Fitting a nanobody to a partly charged helical surface

The site on this bacterial dinitrogenase iron-molybdenum cofactor biosynthesis domain-containing protein posed a problem of mixed chemistry. Its helices and loops placed aliphatic side chains and tryptophans among charged and polar groups, so a binder had to cover nonpolar surface without stripping water from groups it could not pair with.

Target sequence: MKIAVTAREQDLNSVIDPRFGRCFYFILVDLKTNETEIIDNMGEDVSGGAGIQAAQKLVKKDVEAVITGNVGPNAMEILQAAGIKVYQAVDSNVKENITKFQAGELNLITTPNANKKAGLKSWWK

Starting nanobody sequence: QLQLVESGGGLVQAGGSMRLSCAASRNFEFFVVGWHRQAPGKQRELVAKILLSAITYADSVKGRFTISRDNTKNTVYLQMNSLKVEDTAVYYCAAYDLTSGQEYWGQGTQVTVSS

The two are predicted to dock like this:
């Protein structure tokens, strides 16, 4: 199982970055092998598209869950459509959040909680 | 720019099956893609949409129609089974780019279901 955590720094002792689309880093962890991969997200802040582009990166990496704070409506649309579950980070470091995720102690986020952009136009609903 | 070309329409007897195809001019993996239909004198209605693994159907077609996609061919399909006369319409493929907000429409393909 591969998961992603939004982080301010590149290591497991980092504090959580609560912003999904504009986080500084994604720390990807394969929970079976404990291998990690860092995605630098700092240079990816494009006008209006950051959340969608971040979500697309996680889909292409076969991520199955993300631990973060705030997710906009368009990013949530992509994540949910890909079957990527979104979990609410607690106020601690990345390592502690991963431990709580494995213990089933993080809450699932099912609706957008960052009001950055409108979702799909009405005729697609 | 994205171009969408529908194919596979035609005449079919009630109870029959038909598959529509929507071929895109480039990769549209992260687009919302859907089939809409418009019967004569009626408003256009959403029939089915797909985004990655997420699929939605209109109540009128659930259990009879199946939307699918093949990203290696840049194509979305609508498999229509147990067709009824009321399914007669022009079927349009549409795609919505979540990144840009742009909408793209095909020219439509006629489906005629005879009794």
């Amino acid at each position: 199982m591969k998961i992603a955590v939004t982080a301010r720094e590149q290591d497991l002792n980092s504090v959580i970055d609560p912003r999904f689309g504009r986080c500084f880093y994604f720390i990807l962890v394969d929970l079976k092998t404990n291998e990690t991969e860092i995605i630098d997200n700092m240079g990816e802040d494009v006008s209006g598209g950051a959340g969608i582009q971040a979500a697309q990166k996680l889909v292409k990496k076969d991520v199955e869950a993300v631990i973060t704070g705030n997710v906009g409506p368009n990013a949530m649309e992509i994540l949910q459509a890909a079957g990527i579950k979104v979990y609410q980070a607690v106020d601690s470091n990345v390592k502690e959040n991963i431990t709580k995720f494995q213990a089933g102690e993080l809450n699932l986020i099912t609706t957008p909680n960052a009001n950055k952009k409108a979702g799909l136009k009405s005729w697609w609903k | 720019q994205l171009q969408l070309v529908e194919s596979g329409g035609g005449l079919v007897q009630a109870g029959g099956s038909m598959r529509l195809s929507c071929a895109a001019s480039r990769n549209f993996e992260f687009f919302v893609v859907g089939w809409h239909r418009q019967a004569p004198g009626k408003q256009r209605e959403l029939v089915a949409k797909i985004l990655l693994s997420a699929i939605t159907y209109a109540d009128s077609v659930k259990g009879r129609f199946t939307i699918s996609r093949d990203n290696t061919k840049n194509t979305v399909y609508l498999q229509m089974n147990s067709l009824k006369v009321e399914d007669t319409a022009v079927y349009y493929c549409a795609a919505y780019d979540l990144t840009s907000g742009q909408e793209y429409w095909g020219q439509g393909t006629q489906v005629t279901v005879s009794s």

All structures and changes in binding described here were computed, not measured. Numbering runs sequentially along each chain and follows no antibody scheme. Each candidate was compared with the parent sequence, the best design up to that point, and its substitutions were kept only if it did better.

Lys49Gln with Leu52Asp, both in the binder's CDR2, likely disfavored complex formation. Lys49 had rested on target Trp124 and hydrogen-bonded to its backbone, while Leu52 had covered target Ile78, Ala81 and Ala82. The candidate could not be placed reliably, but a carboxylate would plausibly be costly on that nonpolar patch.

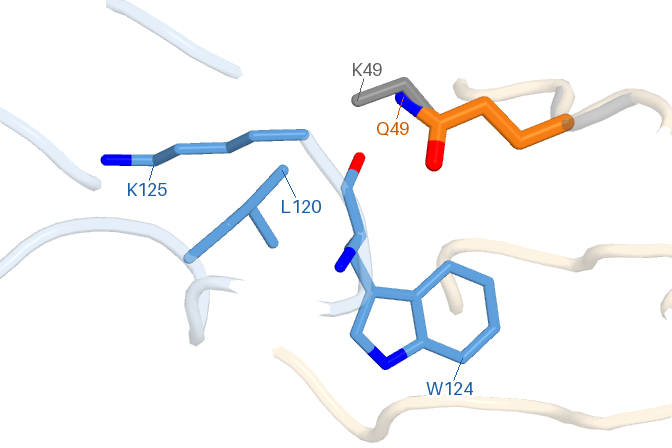
Lys49Gln, overlaid on the parent's pose, with the old side chain gray, the new one orange and target Leu120, Trp124 and Lys125 blue. Throughout, dashed lines are the polar contacts of just the one model drawn; the text follows the consensus of the predictions, so the two can differ.

Following Phe30Leu in CDR1, the complex showed impaired predicted binding. The ring had lain across target Gln56, Val59 and Lys60. Leucine may span less of that helix, although its position was uncertain.

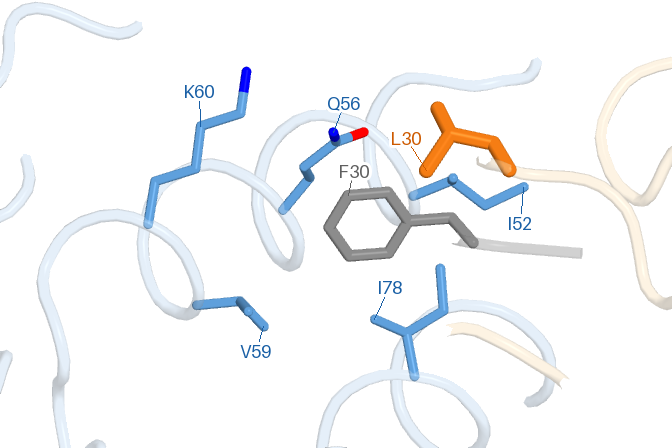
Phe30Leu beside target Gln56, Val59 and Lys60.

Carrying Val33Ile in CDR1, the nanobody was predicted to bind much like the parent sequence. Valine had only grazed target Trp124, so an extra carbon probably mattered little. No dependable pose emerged, and valine stayed.

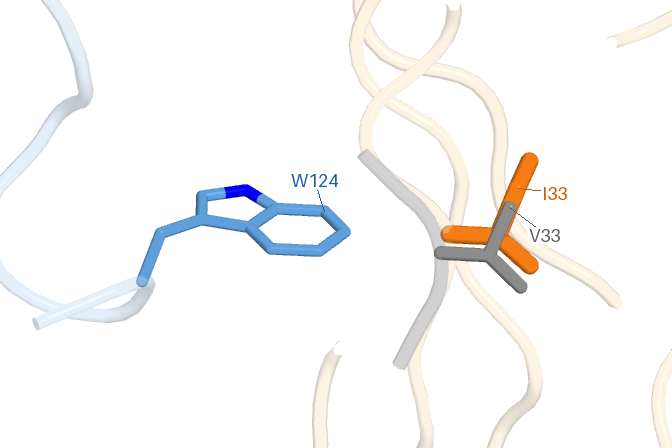
Val33Ile near target Trp124.

Glu103Met in CDR3 likely favored complex formation and entered the parent sequence. Glutamate had formed a salt bridge with target Lys121 and a hydrogen bond to Trp123, whereas methionine found no lasting partner. Some contacts elsewhere with target Leu120 and Trp124 also disappeared, so the contacts did not explain the gain.

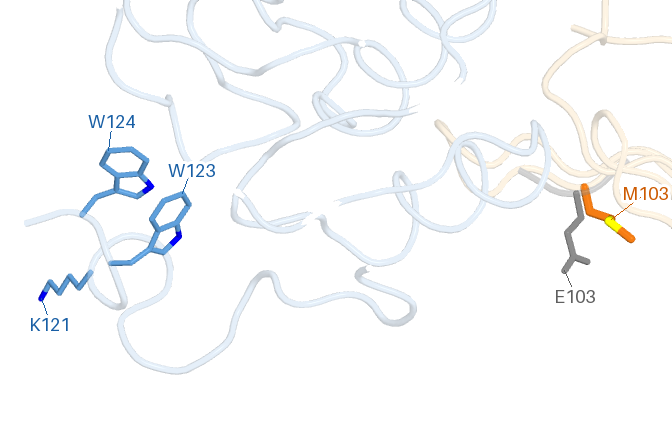
Glu103Met with target Lys121, Trp123 and Trp124.

After Phe30Gly, modelled binding was severely impaired, and the pose was unresolved. Glycine has no side chain to replace a ring that had touched target Gln56, Val59, Lys60 and Ile78, and its flexibility may also have loosened CDR1.

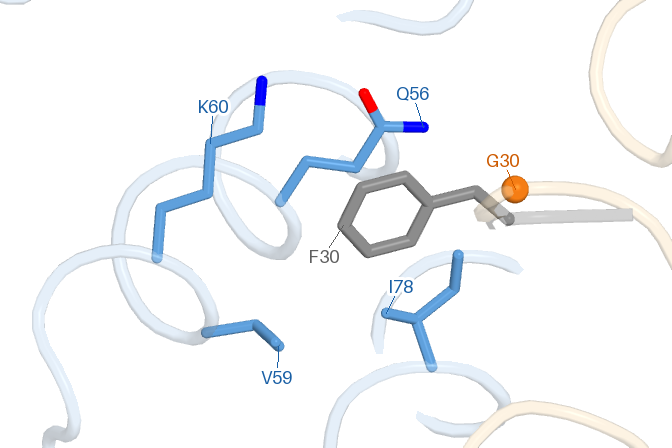
Phe30Gly, overlaid on the parent's pose, near target Gln56, Val59, Lys60 and Ile78.

With Phe30Gly, Leu52Ile and Ser53Arg, the nanobody was expected to be a far weaker binder. No trustworthy pose showed whether position 53 kept its backbone hydrogen bond to target Ala81. Losing the Phe30 ring was probably enough, which left the two CDR2 substitutions impossible to judge.

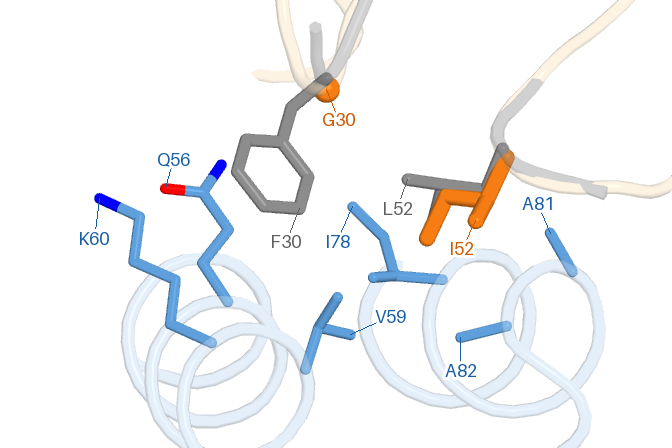
Leu52Ile and Phe30Gly, overlaid on the parent's pose, near target Val59, Ile78 and Ala81.

Thr99Met in CDR3 likely left complex formation unaffected and was not kept. Threonine had only brushed target Ile52, while the longer methionine settled against Ile52 and Gln53. Added contact alone did not make a better design.

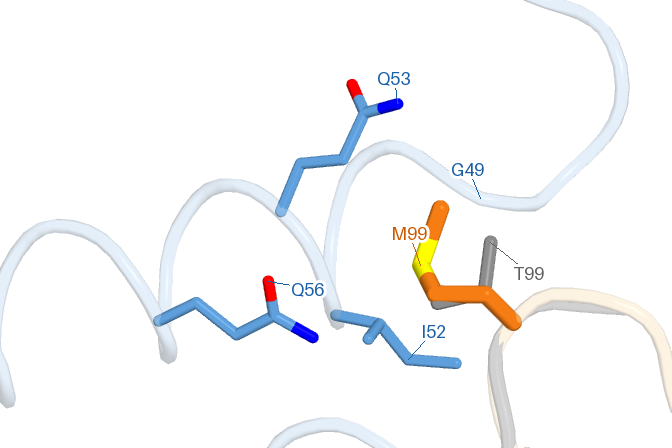
Thr99Met near target Ile52 and Gln53, with the parent overlaid on the new pose.

Following Ser53Lys together with Thr99Met, the complex showed improved predicted binding, and both joined the parent sequence. Lys53 kept the backbone-to-backbone hydrogen bond with target Ala81 and added packing against Ala82, while Met99 lay along target Gly49, Ile52 and Gln53. Since methionine alone had been neutral, lysine seemed to make the difference, perhaps through its long aliphatic stem, though it may have needed Met99 too.

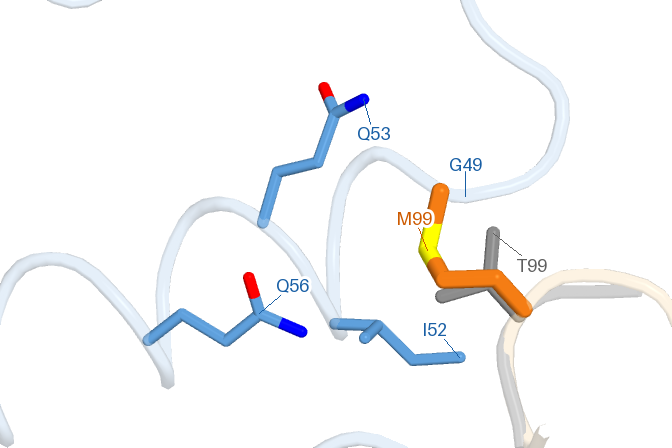
Thr99Met near target Gly49, Ile52 and Gln53, with the parent overlaid on the new pose.

Carrying Ala54Ile, Met99Thr and Met103Glu, the nanobody was predicted to bind more weakly. Ile54 still touched target Ala81 but lacked alanine's backbone hydrogen bond, and Thr99 scarcely reached the target. Glu103 hydrogen-bonded to target Trp123, where methionine had by now been resting on Trp123 and Trp124. Any of these changes could have contributed.

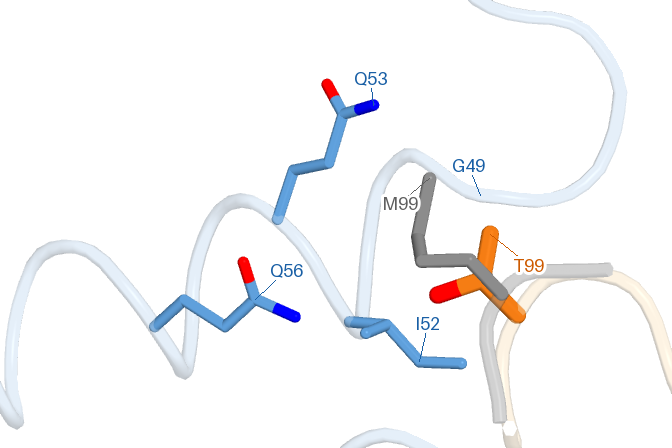
Met99Thr beside target Gly49, Ile52, Gln53 and Gln56.

Phe30Leu, tried on this parent sequence, likely disfavored complex formation strongly. Leucine held target Gln56 but lost Val59 and Lys60, and the binder's Val32 and Tyr96 came away from target Leu120. The broad ring may therefore have helped seat the neighboring residues as well.

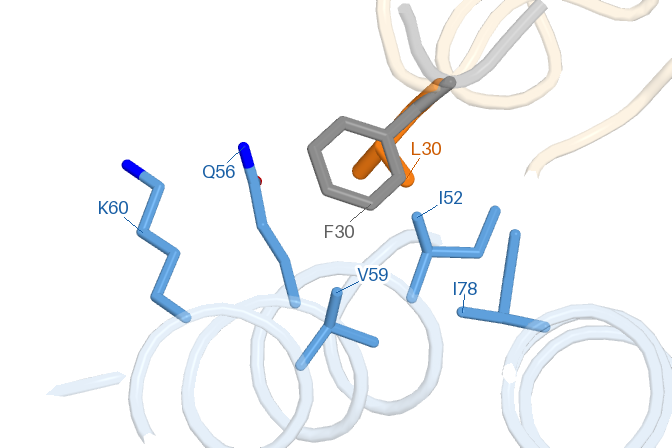
Phe30Leu with target Gln56, Val59, Lys60 and Ile78.

Following Phe30Leu, Val32Leu and Leu98Phe, computed binding was impaired. Leu30 again reached only target Gln56, and Leu32 kept valine's partners. In CDR3, Phe98 added target Ile52, Asn74 and Glu77 to leucine's contacts with Ile78 and Leu120. The setback was milder than with Phe30Leu alone, suggesting that one or both companions partly compensated.

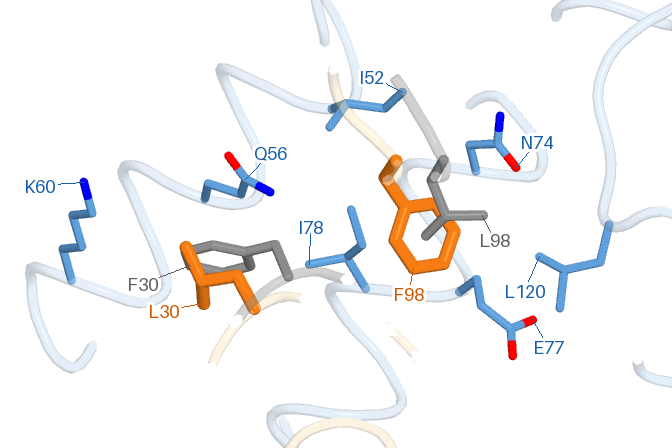
Leu98Phe and Phe30Leu among target Ile52, Gln56, Asn74, Glu77 and Ile78.

Carrying Val32Ile, Leu98Phe and Met103Glu, the nanobody was predicted to be a stronger binder and became the parent sequence. Ile32 stayed on target Leu120 and Trp124, Phe98 made the same broad contacts, now with Phe30 intact, and Glu103 regained its salt bridge to target Lys121. Fuller packing by the larger ring was a plausible cause, but no candidate isolated it.

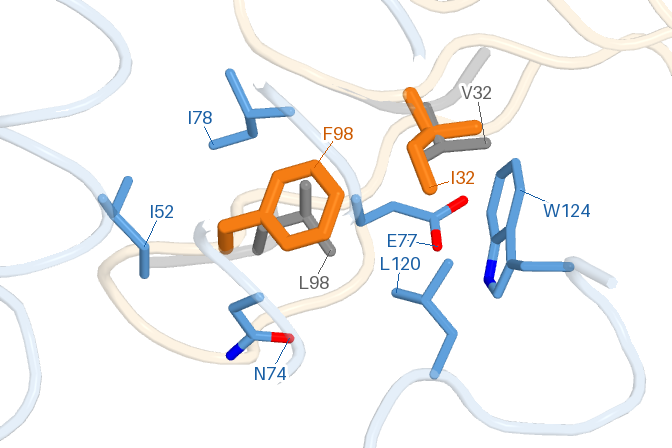
Leu98Phe and Val32Ile among target Ile52, Ile78, Leu120 and Trp124.

Leu52Tyr with Ala95Ser likely disfavored complex formation by a wide margin. The binder's Leu52 had fitted among target Val59, Ile78, Ala81 and Ala82, whereas Ala95 hardly met the target. Tyrosine may have been too bulky, but there was no reliable pose to check.

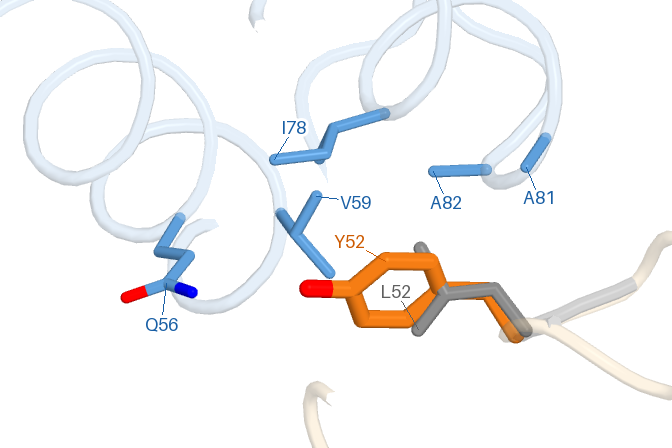
Leu52Tyr near target Val59, Ile78, Ala81 and Ala82.

After Phe30Leu, Leu52Ile and Met99Ser, predicted binding fell sharply. Leu30 lost target Val59 and Lys60, the binder's new isoleucine lost target Ile78, and Ser99 only skimmed the helix that methionine had covered. Packing thinned at all three positions, although Phe30Leu alone might have explained the result.

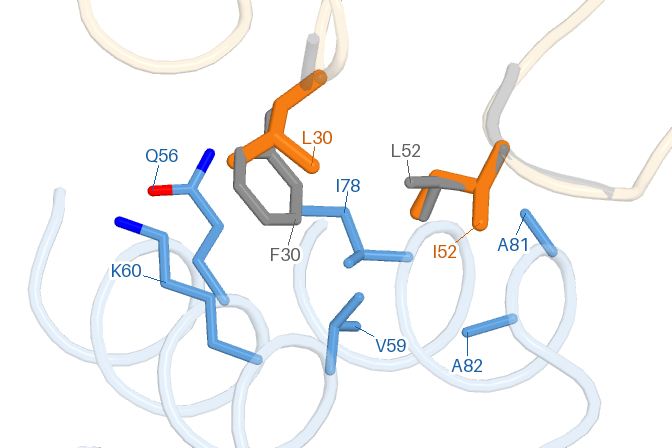
Leu52Ile and Phe30Leu with target Gln56, Val59, Lys60 and Ile78.

With Lys49Tyr and Met99Trp, the nanobody was expected to bind far more weakly. Tyr49 touched target Leu120 and Trp124 but gave up lysine's hydrogen bond to the Trp124 backbone. Trp99 kept only target Gly49, suggesting that a rigid indole could not follow the helix as flexible methionine had.

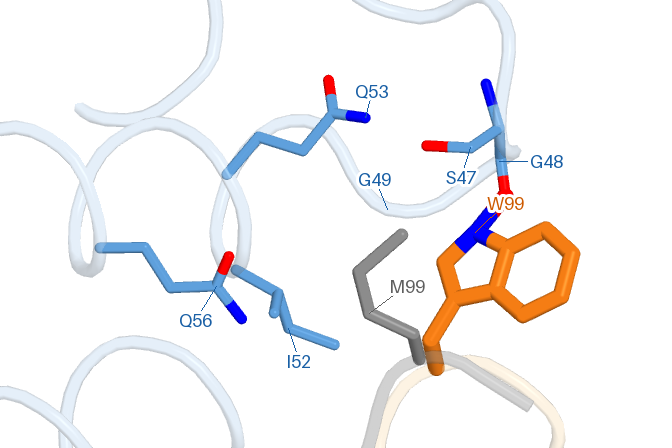
Met99Trp near target Gly49, Ile52 and Gln53.

Tyr96Ile with Phe98Tyr likely made complex formation much less favorable. Tyr98 gained a hydrogen bond to target Glu77, but binder positions 32, 96 and 98 all lost target Leu120. The new polar contact apparently could not repay the uncovering of that leucine.

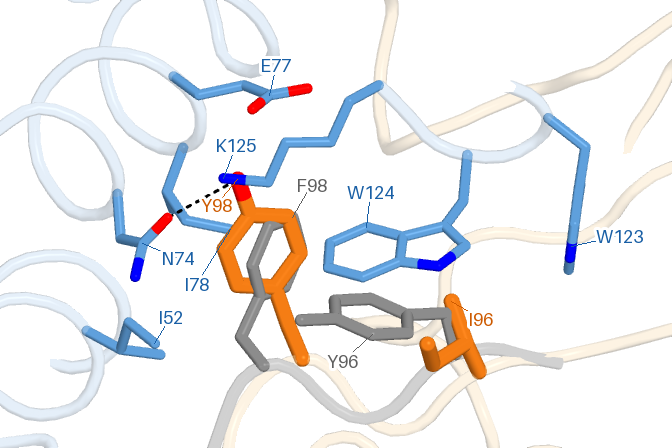
Phe98Tyr and Tyr96Ile among target Glu77, Ile78, Trp123 and Trp124.

Following Phe30Leu and Met99Ser, modelled binding was greatly impaired. The pose was uncertain, but both substitutions shortened side chains facing the target helix from Gly49 to Lys60, and probably left it less well covered.

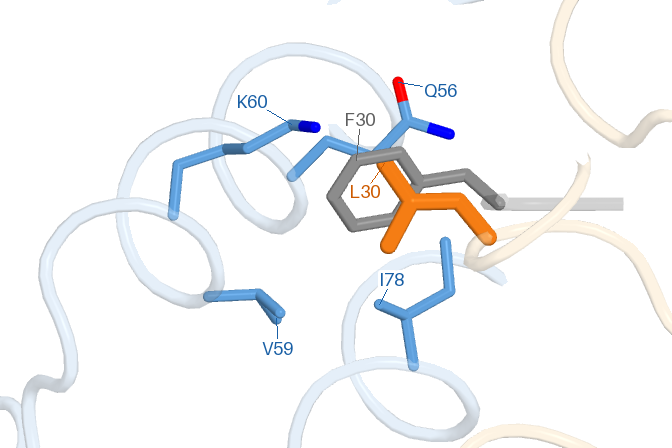
Phe30Leu near target Gln56, Val59, Lys60 and Ile78.

Carrying Val33Phe, Ala94Trp and Met99His, the nanobody was predicted to be a much weaker binder and could not be positioned with confidence. Val33 and Ala94 had sat by target Trp124, where large rings may have caused crowding. Histidine also brought a polar ring to where methionine had met target Ile52.

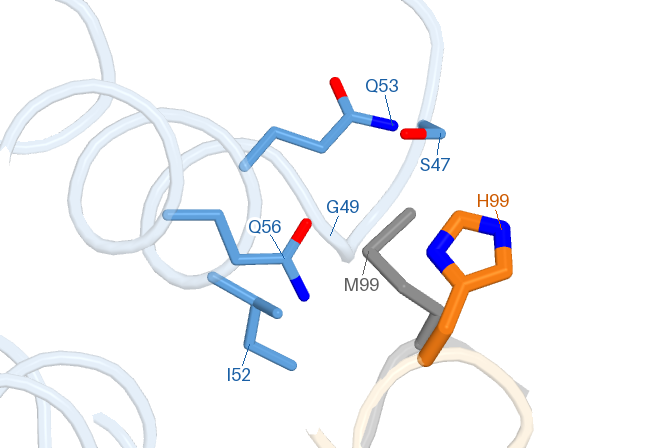
Met99His beside target Gly49, Ile52 and Gln53.

Lys53Ile, Tyr96Phe and Glu103Asp together likely disfavored complex formation severely. Ile53 and Phe96 retained their predecessors' partners, and Asp103 kept the salt bridge to target Lys121 while adding a hydrogen bond to Trp124. Apart from the binder's Phe98 leaving target Leu120, the contacts offered little explanation for so large a drop.

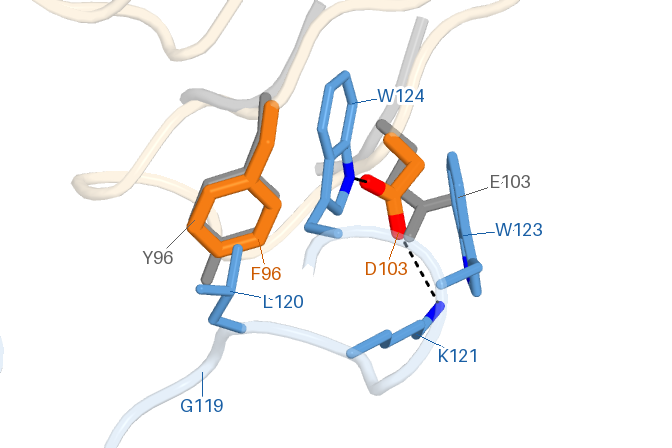
Tyr96Phe and Glu103Asp with target Leu120, Lys121, Trp123 and Trp124.

The best design overall carried Val32Ile, Ser53Lys, Leu98Phe and Thr99Met, with position 103 back at glutamate. It ranked far above the start in predicted binding, and its interface was modelled with moderate confidence.

Final sequence: QLQLVESGGGLVQAGGSMRLSCAASRNFEFFIVGWHRQAPGKQRELVAKILLKAITYADSVKGRFTISRDNTKNTVYLQMNSLKVEDTAVYYCAAYDFMSGQEYWGQGTQVTVSS

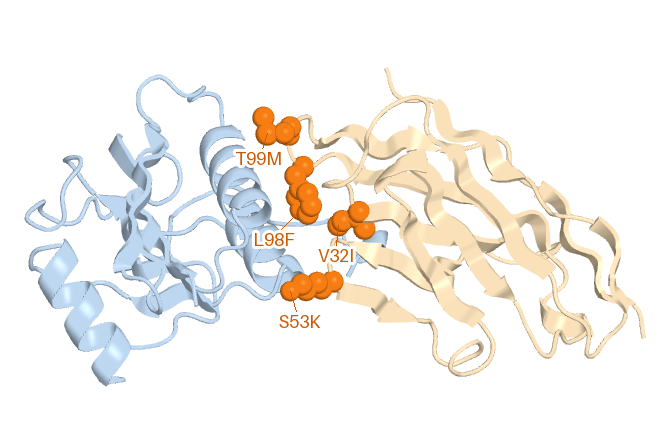
The whole final complex, with the target pale blue, the binder pale orange and side chains that differ from the start as orange spheres.

The predictions favored a binder with closely fitted nonpolar side chains. The clearest preference was for phenylalanine at position 30, across target Gln56, Val59 and Lys60, where both leucine and glycine did worse. Evidence elsewhere came mostly from combined substitutions. It supported leucine at binder position 52 and lysine at 53 over target Ala81 and Ala82, with the backbone of positions 53 and 54 hydrogen-bonded to Ala81. It also supported Ile32, Tyr96 and Phe98 gathered around target Leu120, a small Ala94 and a hydrogen-bonding Lys49 at target Trp124, and a flexible Met99 along target Ile52, although that methionine was neutral alone. Position 103 showed no settled preference between glutamate and methionine.

The predictions went against candidates that shrank position 30, put a charge or a large ring at binder position 52, brought rings to 49, 94 or 99, or uncovered target Leu120, even when a new hydrogen bond came in exchange.